The target is a toxin from Propionibacteriales, possibly a single domain of it, and the binder is a nanobody of 125 residues. Every structure and binding outcome here comes from computation, and none has been measured. Residues are numbered sequentially along each chain, without an antibody numbering scheme.

Target sequence: MFGSGVDPAGPTSYLGLVTEDPIVAPSALKHGLDEPEILHAYRNPVRIWHLGDGFTMIVGPNQSAIFLEIGYVDGDHVHVIVHAMRAREKFLR

Starting design: QVQLVESGGGLVQAGGSLRLACIASGRTVSSYNMAWFRQAPGKEREFVAAILAIDGSPYYGESVKGRFTISRDNAKNTVYLQMNRLKPEDTAVYFCAAHAPPYSPGVPPDELDFWGQGTQVTVSS

Here is the predicted structure of the unmutated complex.
Amino acid sequence: MFGSGVDPAGPTSYLGLVTEDPIVAPSALKHGLDEPEILHAYRNPVRIWHLGDGFTMIVGPNQSAIFLEIGYVDGDHVHVIVHAMRAREKFLR
Amino acid sequence: QVQLVESGGGLVQAGGSLRLACIASGRTVSSYNMAWFRQAPGKEREFVAAILAIDGSPYYGESVKGRFTISRDNAKNTVYLQMNRLKPEDTAVYFCAAHAPPYSPGVPPDELDFWGQGTQVTVSS
Repeated sequence: MFGSGVDPAGPTSYLGLVTEDPIVAPSALKHGLDEPEILHAYRNPVRIWHLGDGFTMIVGPNQSAIFLEIGYVDGDHVHVIVHAMRAREKFLR
Repeated sequence: QVQLVESGGGLVQAGGSLRLACIASGRTVSSYNMAWFRQAPGKEREFVAAILAIDGSPYYGESVKGRFTISRDNAKNTVYLQMNRLKPEDTAVYFCAAHAPPYSPGVPPDELDFWGQGTQVTVSS
């Protein structure tokens, strides 16, 4: 069955207001961060590294303005967050 | 294409103030998380400040917190960095950067992050 398309995003989607929720893998929870703070940082990167093989590292703040480093990989339809912890100094540079 | 041009750098005495501007063209600054970074000769690049696309919340590096203020003027498509109580340690090239949220279906893949050319700030003692 062909032709069941998804309509292109409108102008408001262009502003990044509509996001698909990522999956938070168990490995991302190893350092004791809560999913809400992980997701806040994921959605608000202030630094991005594209490290190859579908792996991306970002730094972004949680709701308390603490910078987190978040690593994710490409899944079928979503990003899968596999790493999360308070940002090490080398990722604040 | 998004283009970022910094201005407002220069020579200033310690204790003085400067205001940097980052003027964007091609796309609106409100679509991106906007940030300032700086790099002194022989040193690694350092995060200075950011302002988030989603709600305009500002964030600061520890070395500048309380002295610098980031702001955004959407009508002028410009992000500012007000730098007060400048110290010789603030001497650096200051870069403006734009980073798209990870899931931004209206942003082309080749427009996810951009950097300006930089503006020199020199603080004399």

The starting design sits over the target's Tyr42 to Ile48. In the binder's CDR3, His99 lies along target Val46, Arg47 and Ile48, while Pro102 rests against target Tyr42, Arg43 and Pro45. Asn33 of CDR1 hydrogen-bonds to that proline's backbone. From CDR2, Ala50 meets target Val46, Leu52 meets target Asn44, and Tyr59 covers target Pro61, Ala65 and Phe67. The framework also reaches the target's Arg47, Phe67, Leu92 and Arg93.

Each trial alters the baseline, the best design so far, which is initially the starting design. Substitutions always refer to the binder.

## Trial 1

Problem: Does R27N/P102V/Y103M improve, impair or maintain predicted binding?

Solution: It likely impairs it. In the baseline, binder Pro102 touches target Tyr42, Arg43 and Pro45, Tyr103 touches target Thr19 and Glu20, and Arg27 has no lasting partner. The variant cannot be placed reliably. Losing two contacting rings may matter, but no single substitution can be blamed.

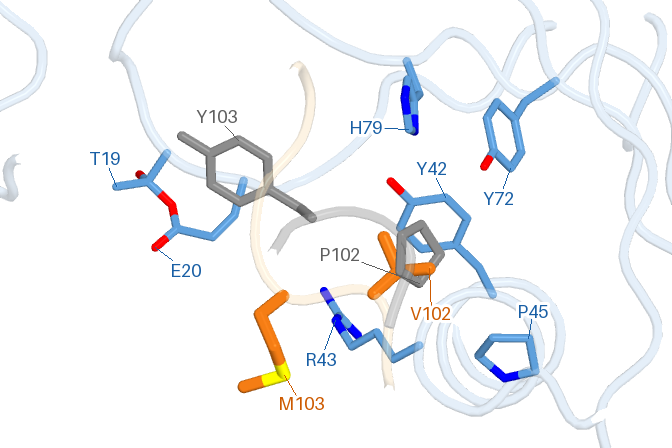
P102V/Y103M near target Thr19, Glu20, Tyr42 and Pro45, with old side chains gray, new ones orange and target residues blue. Here and below, any dashes link polar atoms that lie close in one sampled model; only those that persist from model to model count as bonds in the text.

## Trial 2

Problem: Imagine the baseline with only P102L/G106A changed. How would its affinity compare?

Solution: Predicted affinity is lower, and the placement is uncertain. Binder Gly106 has no regular contact, whereas Pro102 again gives up its ring. Proline's compact rigidity may suit the patch at target Tyr42 and Pro45, although neither replacement is tested alone.

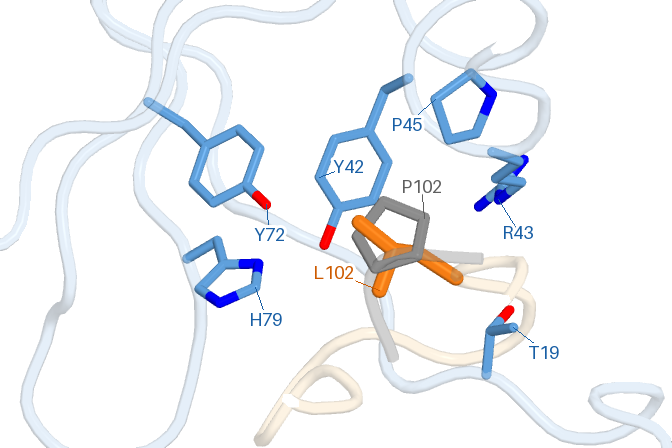
P102L overlaid on the baseline pose, near target Tyr42, Arg43 and Pro45.

## Trial 3

Problem: Does binding get worse or better with H99I/Y103P/V107Y?

Solution: Better, the prediction says, and all three carry forward. Binder Ile99 gives up histidine's hydrogen bond to the target's Val46 backbone and its contact with Arg47, and lies against target Pro45, Val46 and Ile48. A branched hydrocarbon plausibly suits this nonpolar patch.

Binder Pro103 and Tyr107 have no consistent partners. The pose shifts, bringing binder Leu112 onto target Ile48 and taking Pro102 off target Arg43. The credit belongs to the group.

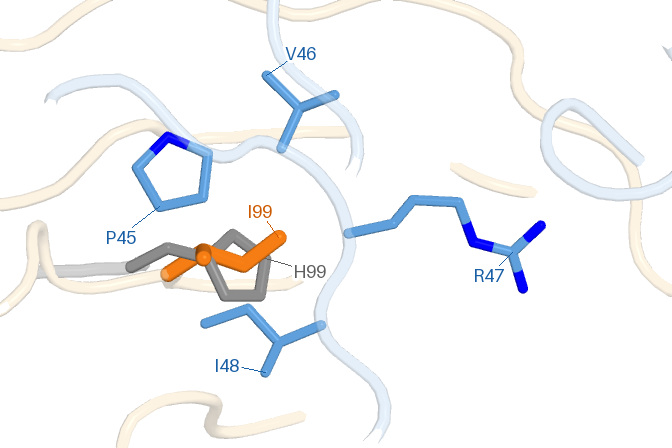
H99I beside target Pro45, Val46, Arg47 and Ile48.

## Trial 4

Problem: Is N33T/P101Y/L112Y enhancing, neutral or detrimental for affinity?

Solution: It is predicted to be strongly detrimental. In the baseline, binder Asn33 hydrogen-bonds to the target's Pro45 backbone, Pro101 grazes target Arg43 and Pro45, and Leu112 rests on target Ile48 and His50. With a shorter polar group and two bulky rings in their places, no dependable pose emerges.

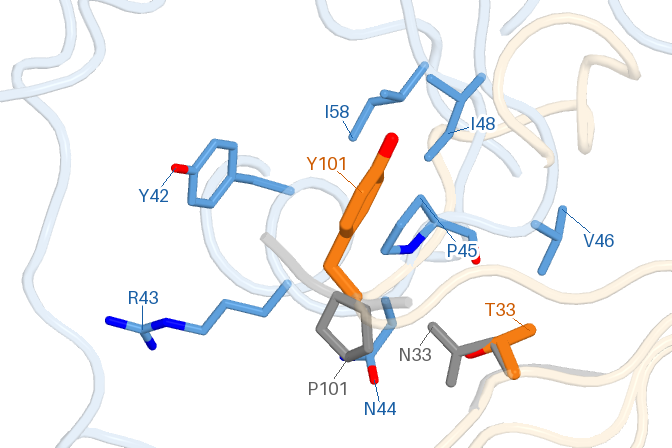
N33T/P101Y overlaid on the baseline pose, near target Arg43, Asn44 and Pro45.

## Trial 5

Problem: Which word fits binding with L112Y alone, stronger or weaker?

Solution: Much weaker, as modelled. The binder again has no reliable placement, so this substitution suffices for a loss like the previous one. Tyrosine may be too large for leucine's spot against target Ile48 and His50.

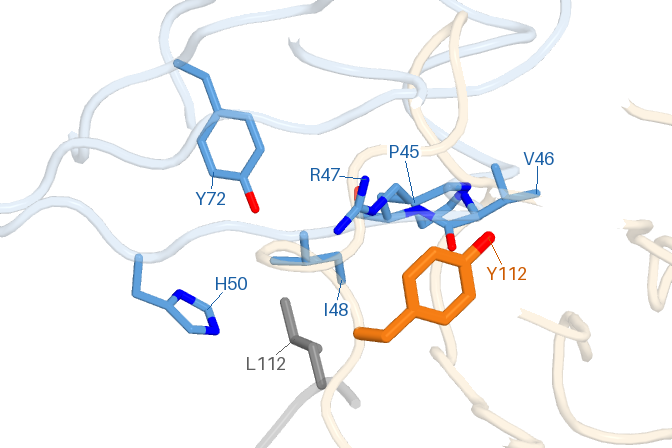
L112Y overlaid on the baseline pose, beside target Ile48 and His50.

## Trial 6

Problem: If S31N/Y107D were made, would binding suffer?

Solution: Yes, it is predicted to suffer badly. Neither binder Ser31 nor Tyr107 regularly touches the target, and the variant's pose is unresolved, so contacts do not explain the loss.

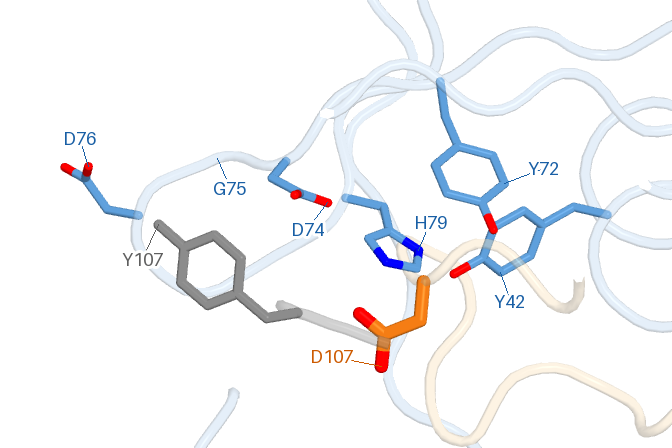
Y107D overlaid on the baseline pose, near target Tyr72, Asp74 and Asp76.

## Trial 7

Problem: What is your estimate for P109K: improved, impaired or maintained binding?

Solution: Predicted binding improves greatly, and Lys109 joins the baseline. Binder Pro109 has no lasting contact, but the lysine forms a salt bridge with target Asp74, leans on target His50 and makes a backbone hydrogen bond to it.

Lysine brings reach, positive charge and a backbone NH that proline lacks, and each may help. As the pose shifts, binder Pro101 gains target Thr12 and Pro102 regains target Arg43.

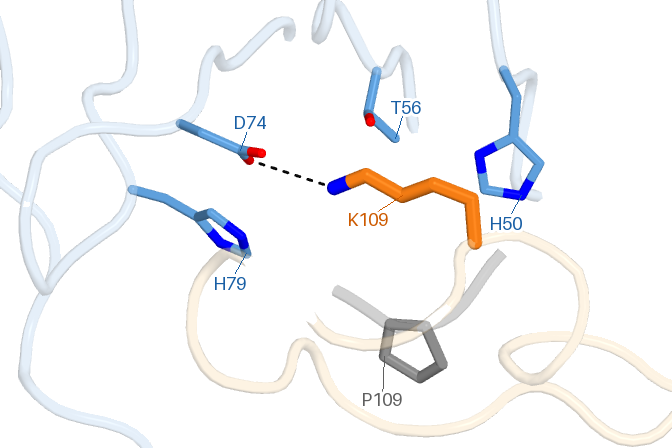
P109K with target His50, Thr56, Asp74 and His79.

## Trial 8

Problem: Suppose a binder differs from the baseline only by L112T. How does its affinity compare?

Solution: Its computed affinity is far lower. Binder Thr112 keeps target His50 but loses Ile48. The pose moves, and binder Phe37 and Glu44 both leave target Arg93, breaking the glutamate's salt bridge. Taken with the tyrosine result, this suggests that position 112 needs a medium-sized nonpolar side chain.

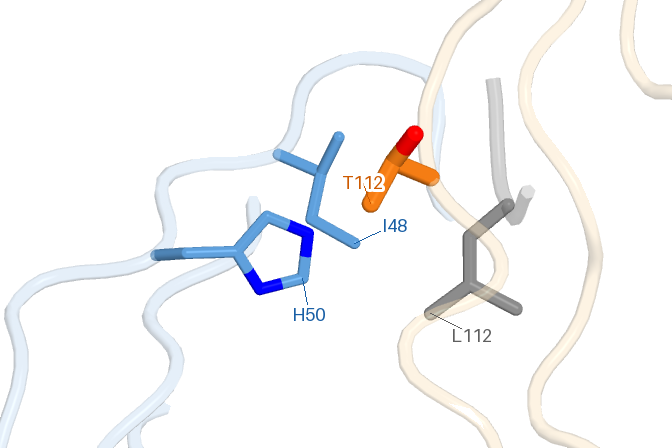
L112T beside target Ile48 and His50.

## Trial 9

Problem: Can you tell whether L52F makes binding worse or better?

Solution: Much worse, by prediction. Binder Phe52 keeps leucine's contacts with target Asn44 and Pro61 and adds Val46, but binder Asn33 no longer nestles against target Pro45. The ring may crowd its neighbor, so an added contact need not be a gain.

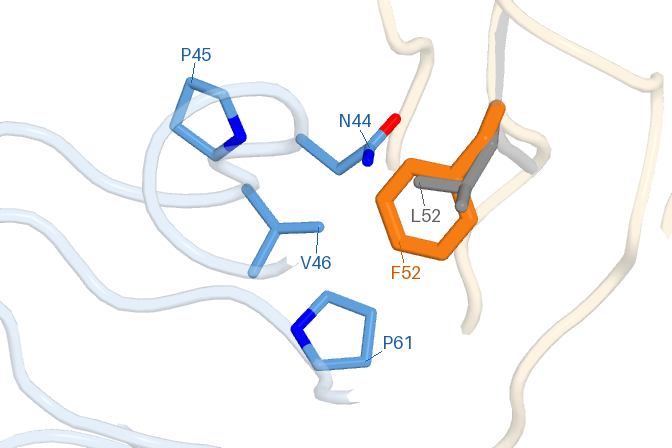
L52F among target Asn44, Pro45, Val46 and Pro61.

## Trial 10

Problem: How would you classify A50G/L112P: enhancing, neutral or detrimental?

Solution: Strongly detrimental in the model, with no trustworthy pose. Glycine removes the methyl group that binder Ala50 sets against target Val46. Proline shortens the side chain facing target Ile48 and His50 and constrains the backbone. Either could be responsible.

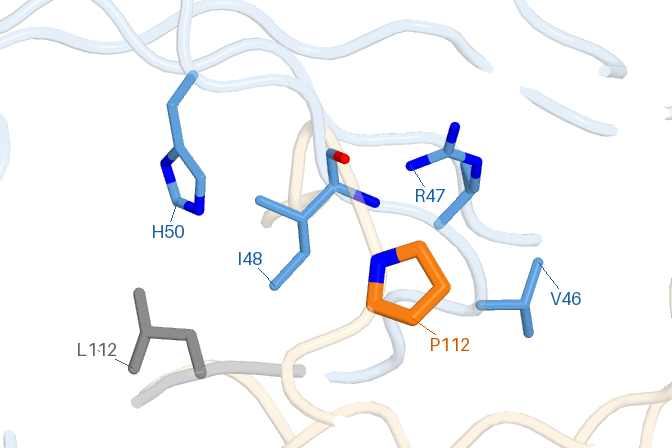
L112P overlaid on the baseline pose, near target Ile48 and His50.

## Trial 11

Problem: Pick the word for binding with L52D: stronger or weaker?

Solution: Far weaker is the prediction, and the binder finds no settled position. Aspartate would put a charge where leucine meets target Asn44 and Pro61, neither of which can neutralize it. Since phenylalanine also loses, both shape and nonpolar character seem to matter.

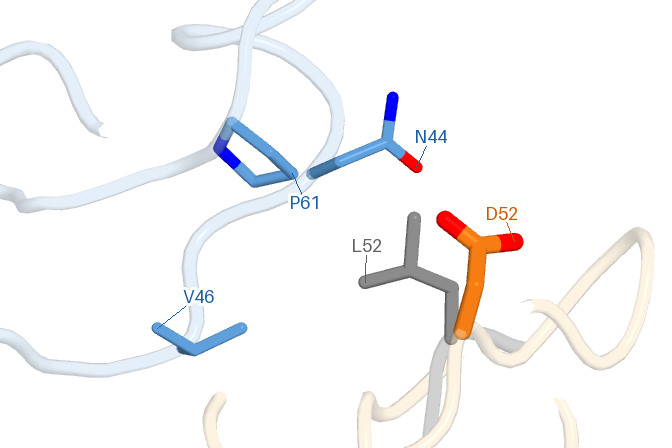
L52D overlaid on the baseline pose, near target Asn44, Val46 and Pro61.

## Trial 12

Problem: Would binding suffer under Y59I/A100V/P101I?

Solution: Yes, a large loss is predicted. In the baseline, binder Tyr59 spans target Pro61, Ala65 and Phe67, Ala100 brushes target Pro45, and Pro101 meets target Pro11 and Thr12. Three beta-branched replacements leave the pose uncertain, and their effects cannot be separated.

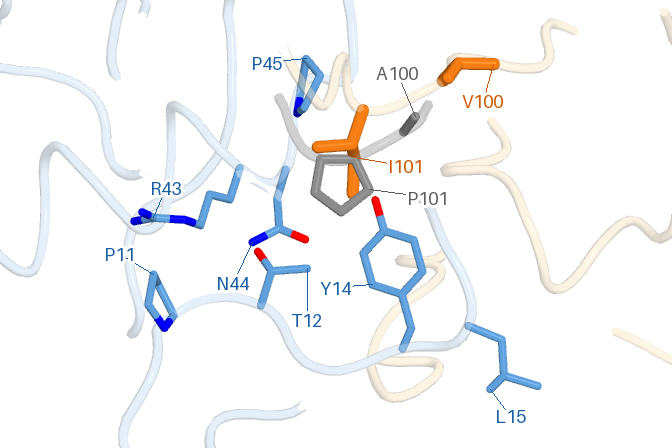
A100V/P101I near target Pro11, Thr12, Arg43 and Pro45.

## Trial 13

Problem: Does P101L improve, impair or maintain binding?

Solution: It likely impairs predicted binding severely. Binder Leu101 leaves target Pro11 and Thr12 and only skims Arg43 and Pro45. A new salt bridge from binder Asp113 to target Arg47 does not compensate. The proline may help hold CDR3 in shape.

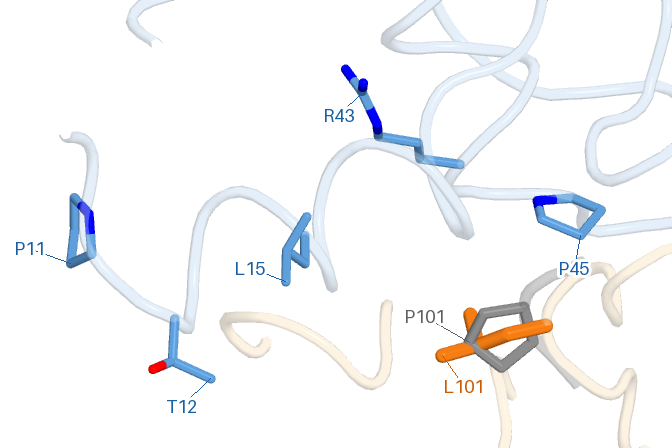
P101L near target Pro11, Thr12, Arg43 and Pro45.

## Trial 14

Problem: Picture the baseline with A35T/A50D/L52M. Where does its affinity stand?

Solution: Far lower, as computed, with no credible placement. Binder Ala35 grazes target Val46, Ala50 sits against it, and Leu52 meets target Asn44 and Pro61. Larger polar groups probably suit that valine poorly, though none of these substitutions is isolated.

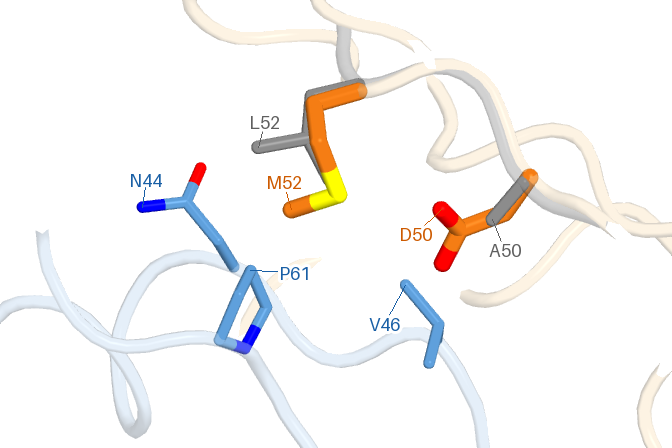
A50D/L52M overlaid on the baseline pose, near target Asn44, Val46 and Pro61.

## Trial 15

Problem: Is binding worse or better with S30R?

Solution: Much worse, the model suggests. Neither serine nor arginine holds a target contact here, yet the pose shifts. Binder Asn33, Pro101 and Pro102 lose their packing against target Pro45, Thr12 and Arg43, respectively. The effect appears indirect.

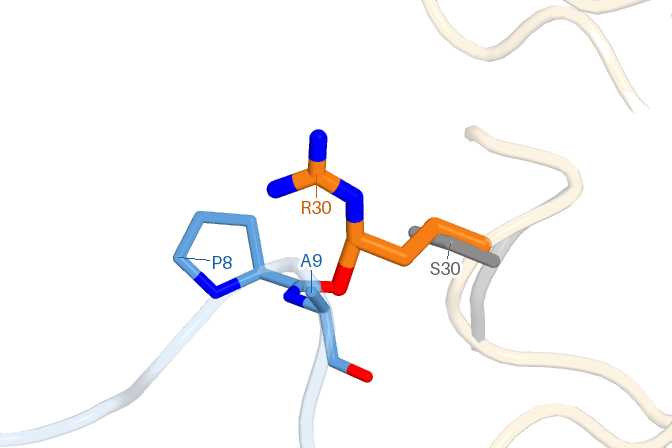
S30R near target Pro8 and Ala9.

## Trial 16

Problem: Is the effect of P105E enhancing, neutral or detrimental?

Solution: The predicted effect is strongly detrimental. Binder Pro105 fits against target Asp74, His77, Val78 and His79, whereas glutamate retains only His77. In the shifted pose, binder Pro103 and Lys109 lose their backbone hydrogen bonds to target His79 and His50, and Pro101 leaves target Thr12. A flexible acid may both loosen the loop and repel target Asp74.

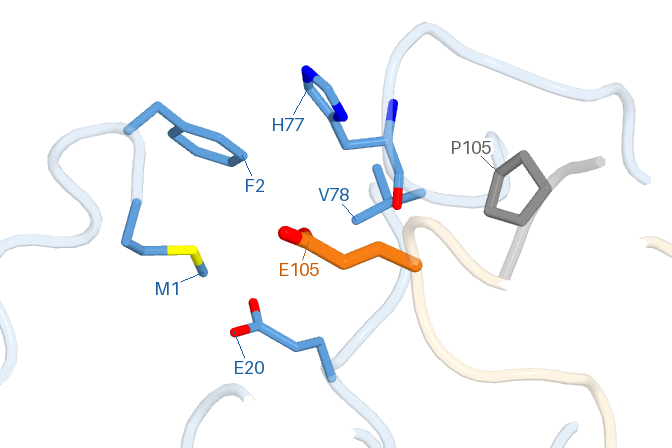
P105E with the baseline binder overlaid on the new pose, near target His77 and Val78.

## Trial 17

Problem: Stronger or weaker: which describes binding with V29I/Y32D?

Solution: Stronger, as predicted, and both substitutions carry forward. Neither CDR1 position consistently touches the target before or after. Elsewhere, binder Gly106 gains a backbone hydrogen bond to target Asp74 and Asp113 a hydrogen bond to target His50, while Phe47 loses its backbone bond to target Leu92. The pair may adjust how the loops sit.

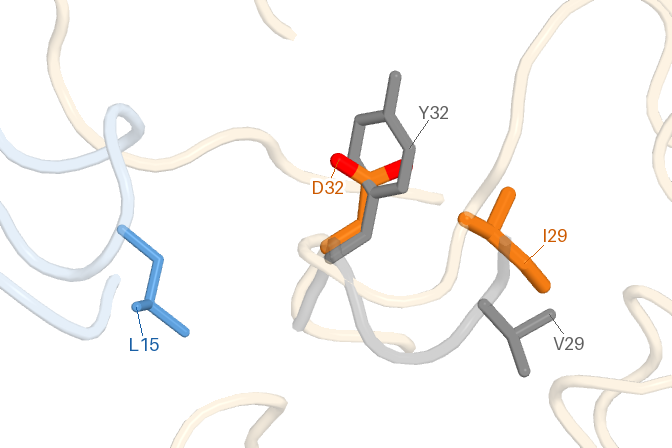
V29I/Y32D near target Leu15.

## Trial 18

Problem: If D32Y were made, would binding suffer?

Solution: Yes, predicted binding falls steeply. This reversal keeps binder Ile29, showing that Asp32 matters in this background despite having no regular target partner. Binder Arg45, Phe47 and Leu52 lose contact with target Arg93, Leu92 and Pro61, respectively. The contacts do not reveal how the effect travels.

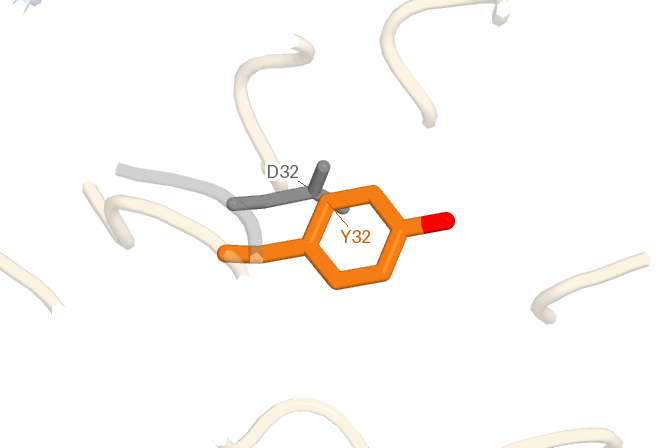
D32Y, with no target residue near enough to be drawn.

## Trial 19

Problem: Would you expect I54S to improve, impair or maintain binding?

Solution: It is predicted to impair binding greatly. Binder Ile54 only brushes target Asn44, and serine hydrogen-bonds to it. However, binder Arg45 and Phe47 leave target Arg93 and Leu92, and Gly106 loses its bond to target Asp74. One new hydrogen bond apparently cannot offset those losses.

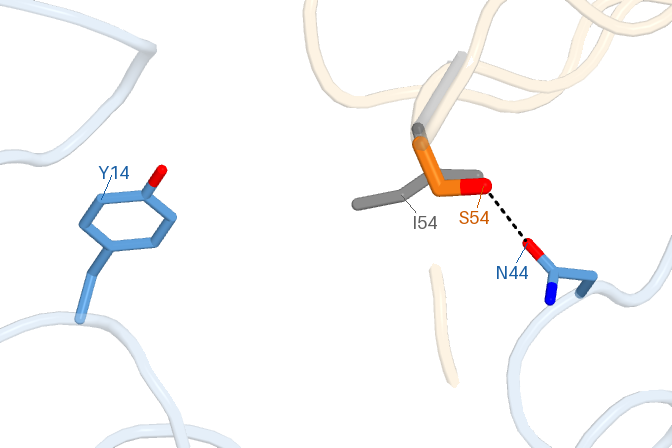
I54S near target Tyr14 and Asn44.

## The resulting design

The best design is the one from trial 17, carrying V29I/Y32D/H99I/Y103P/V107Y/P109K. Its predicted binding is far better than the starting design's, and its interface is modelled with confidence.

Final design: QVQLVESGGGLVQAGGSLRLACIASGRTISSDNMAWFRQAPGKEREFVAAILAIDGSPYYGESVKGRFTISRDNAKNTVYLQMNRLKPEDTAVYFCAAIAPPPSPGYPKDELDFWGQGTQVTVSS

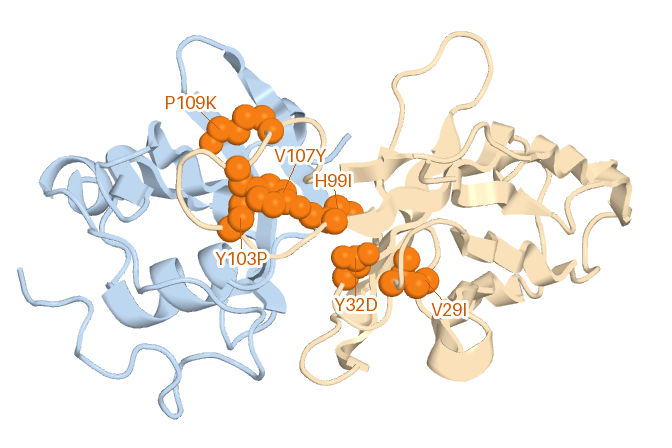
The whole final complex, with the target pale blue, the binder pale orange and side chains that differ from the start as orange spheres.

## What does this target want?

The predictions favor a close nonpolar fit around the target's Pro45, Val46 and Ile48, supplied by binder Ala50, Ile99 and Pro102, with Asn33 bonding to the target backbone. Binder Tyr59 and Phe47 cover target Phe67, and Glu44 pairs with target Arg93. Most of these are supported only by their contacts or by grouped substitutions.

Single substitutions give firmer guidance. The predictions favor lysine at binder position 109, reaching target Asp74 and His50, leucine at 52 and 112, and proline at 101 and 105. They also favor Ser30, Asp32 and Ile54, which touch the target little or not at all.

They disfavor aromatic or small polar replacements for either leucine, an acid at binder position 105, and any new contact that comes at the cost of established ones.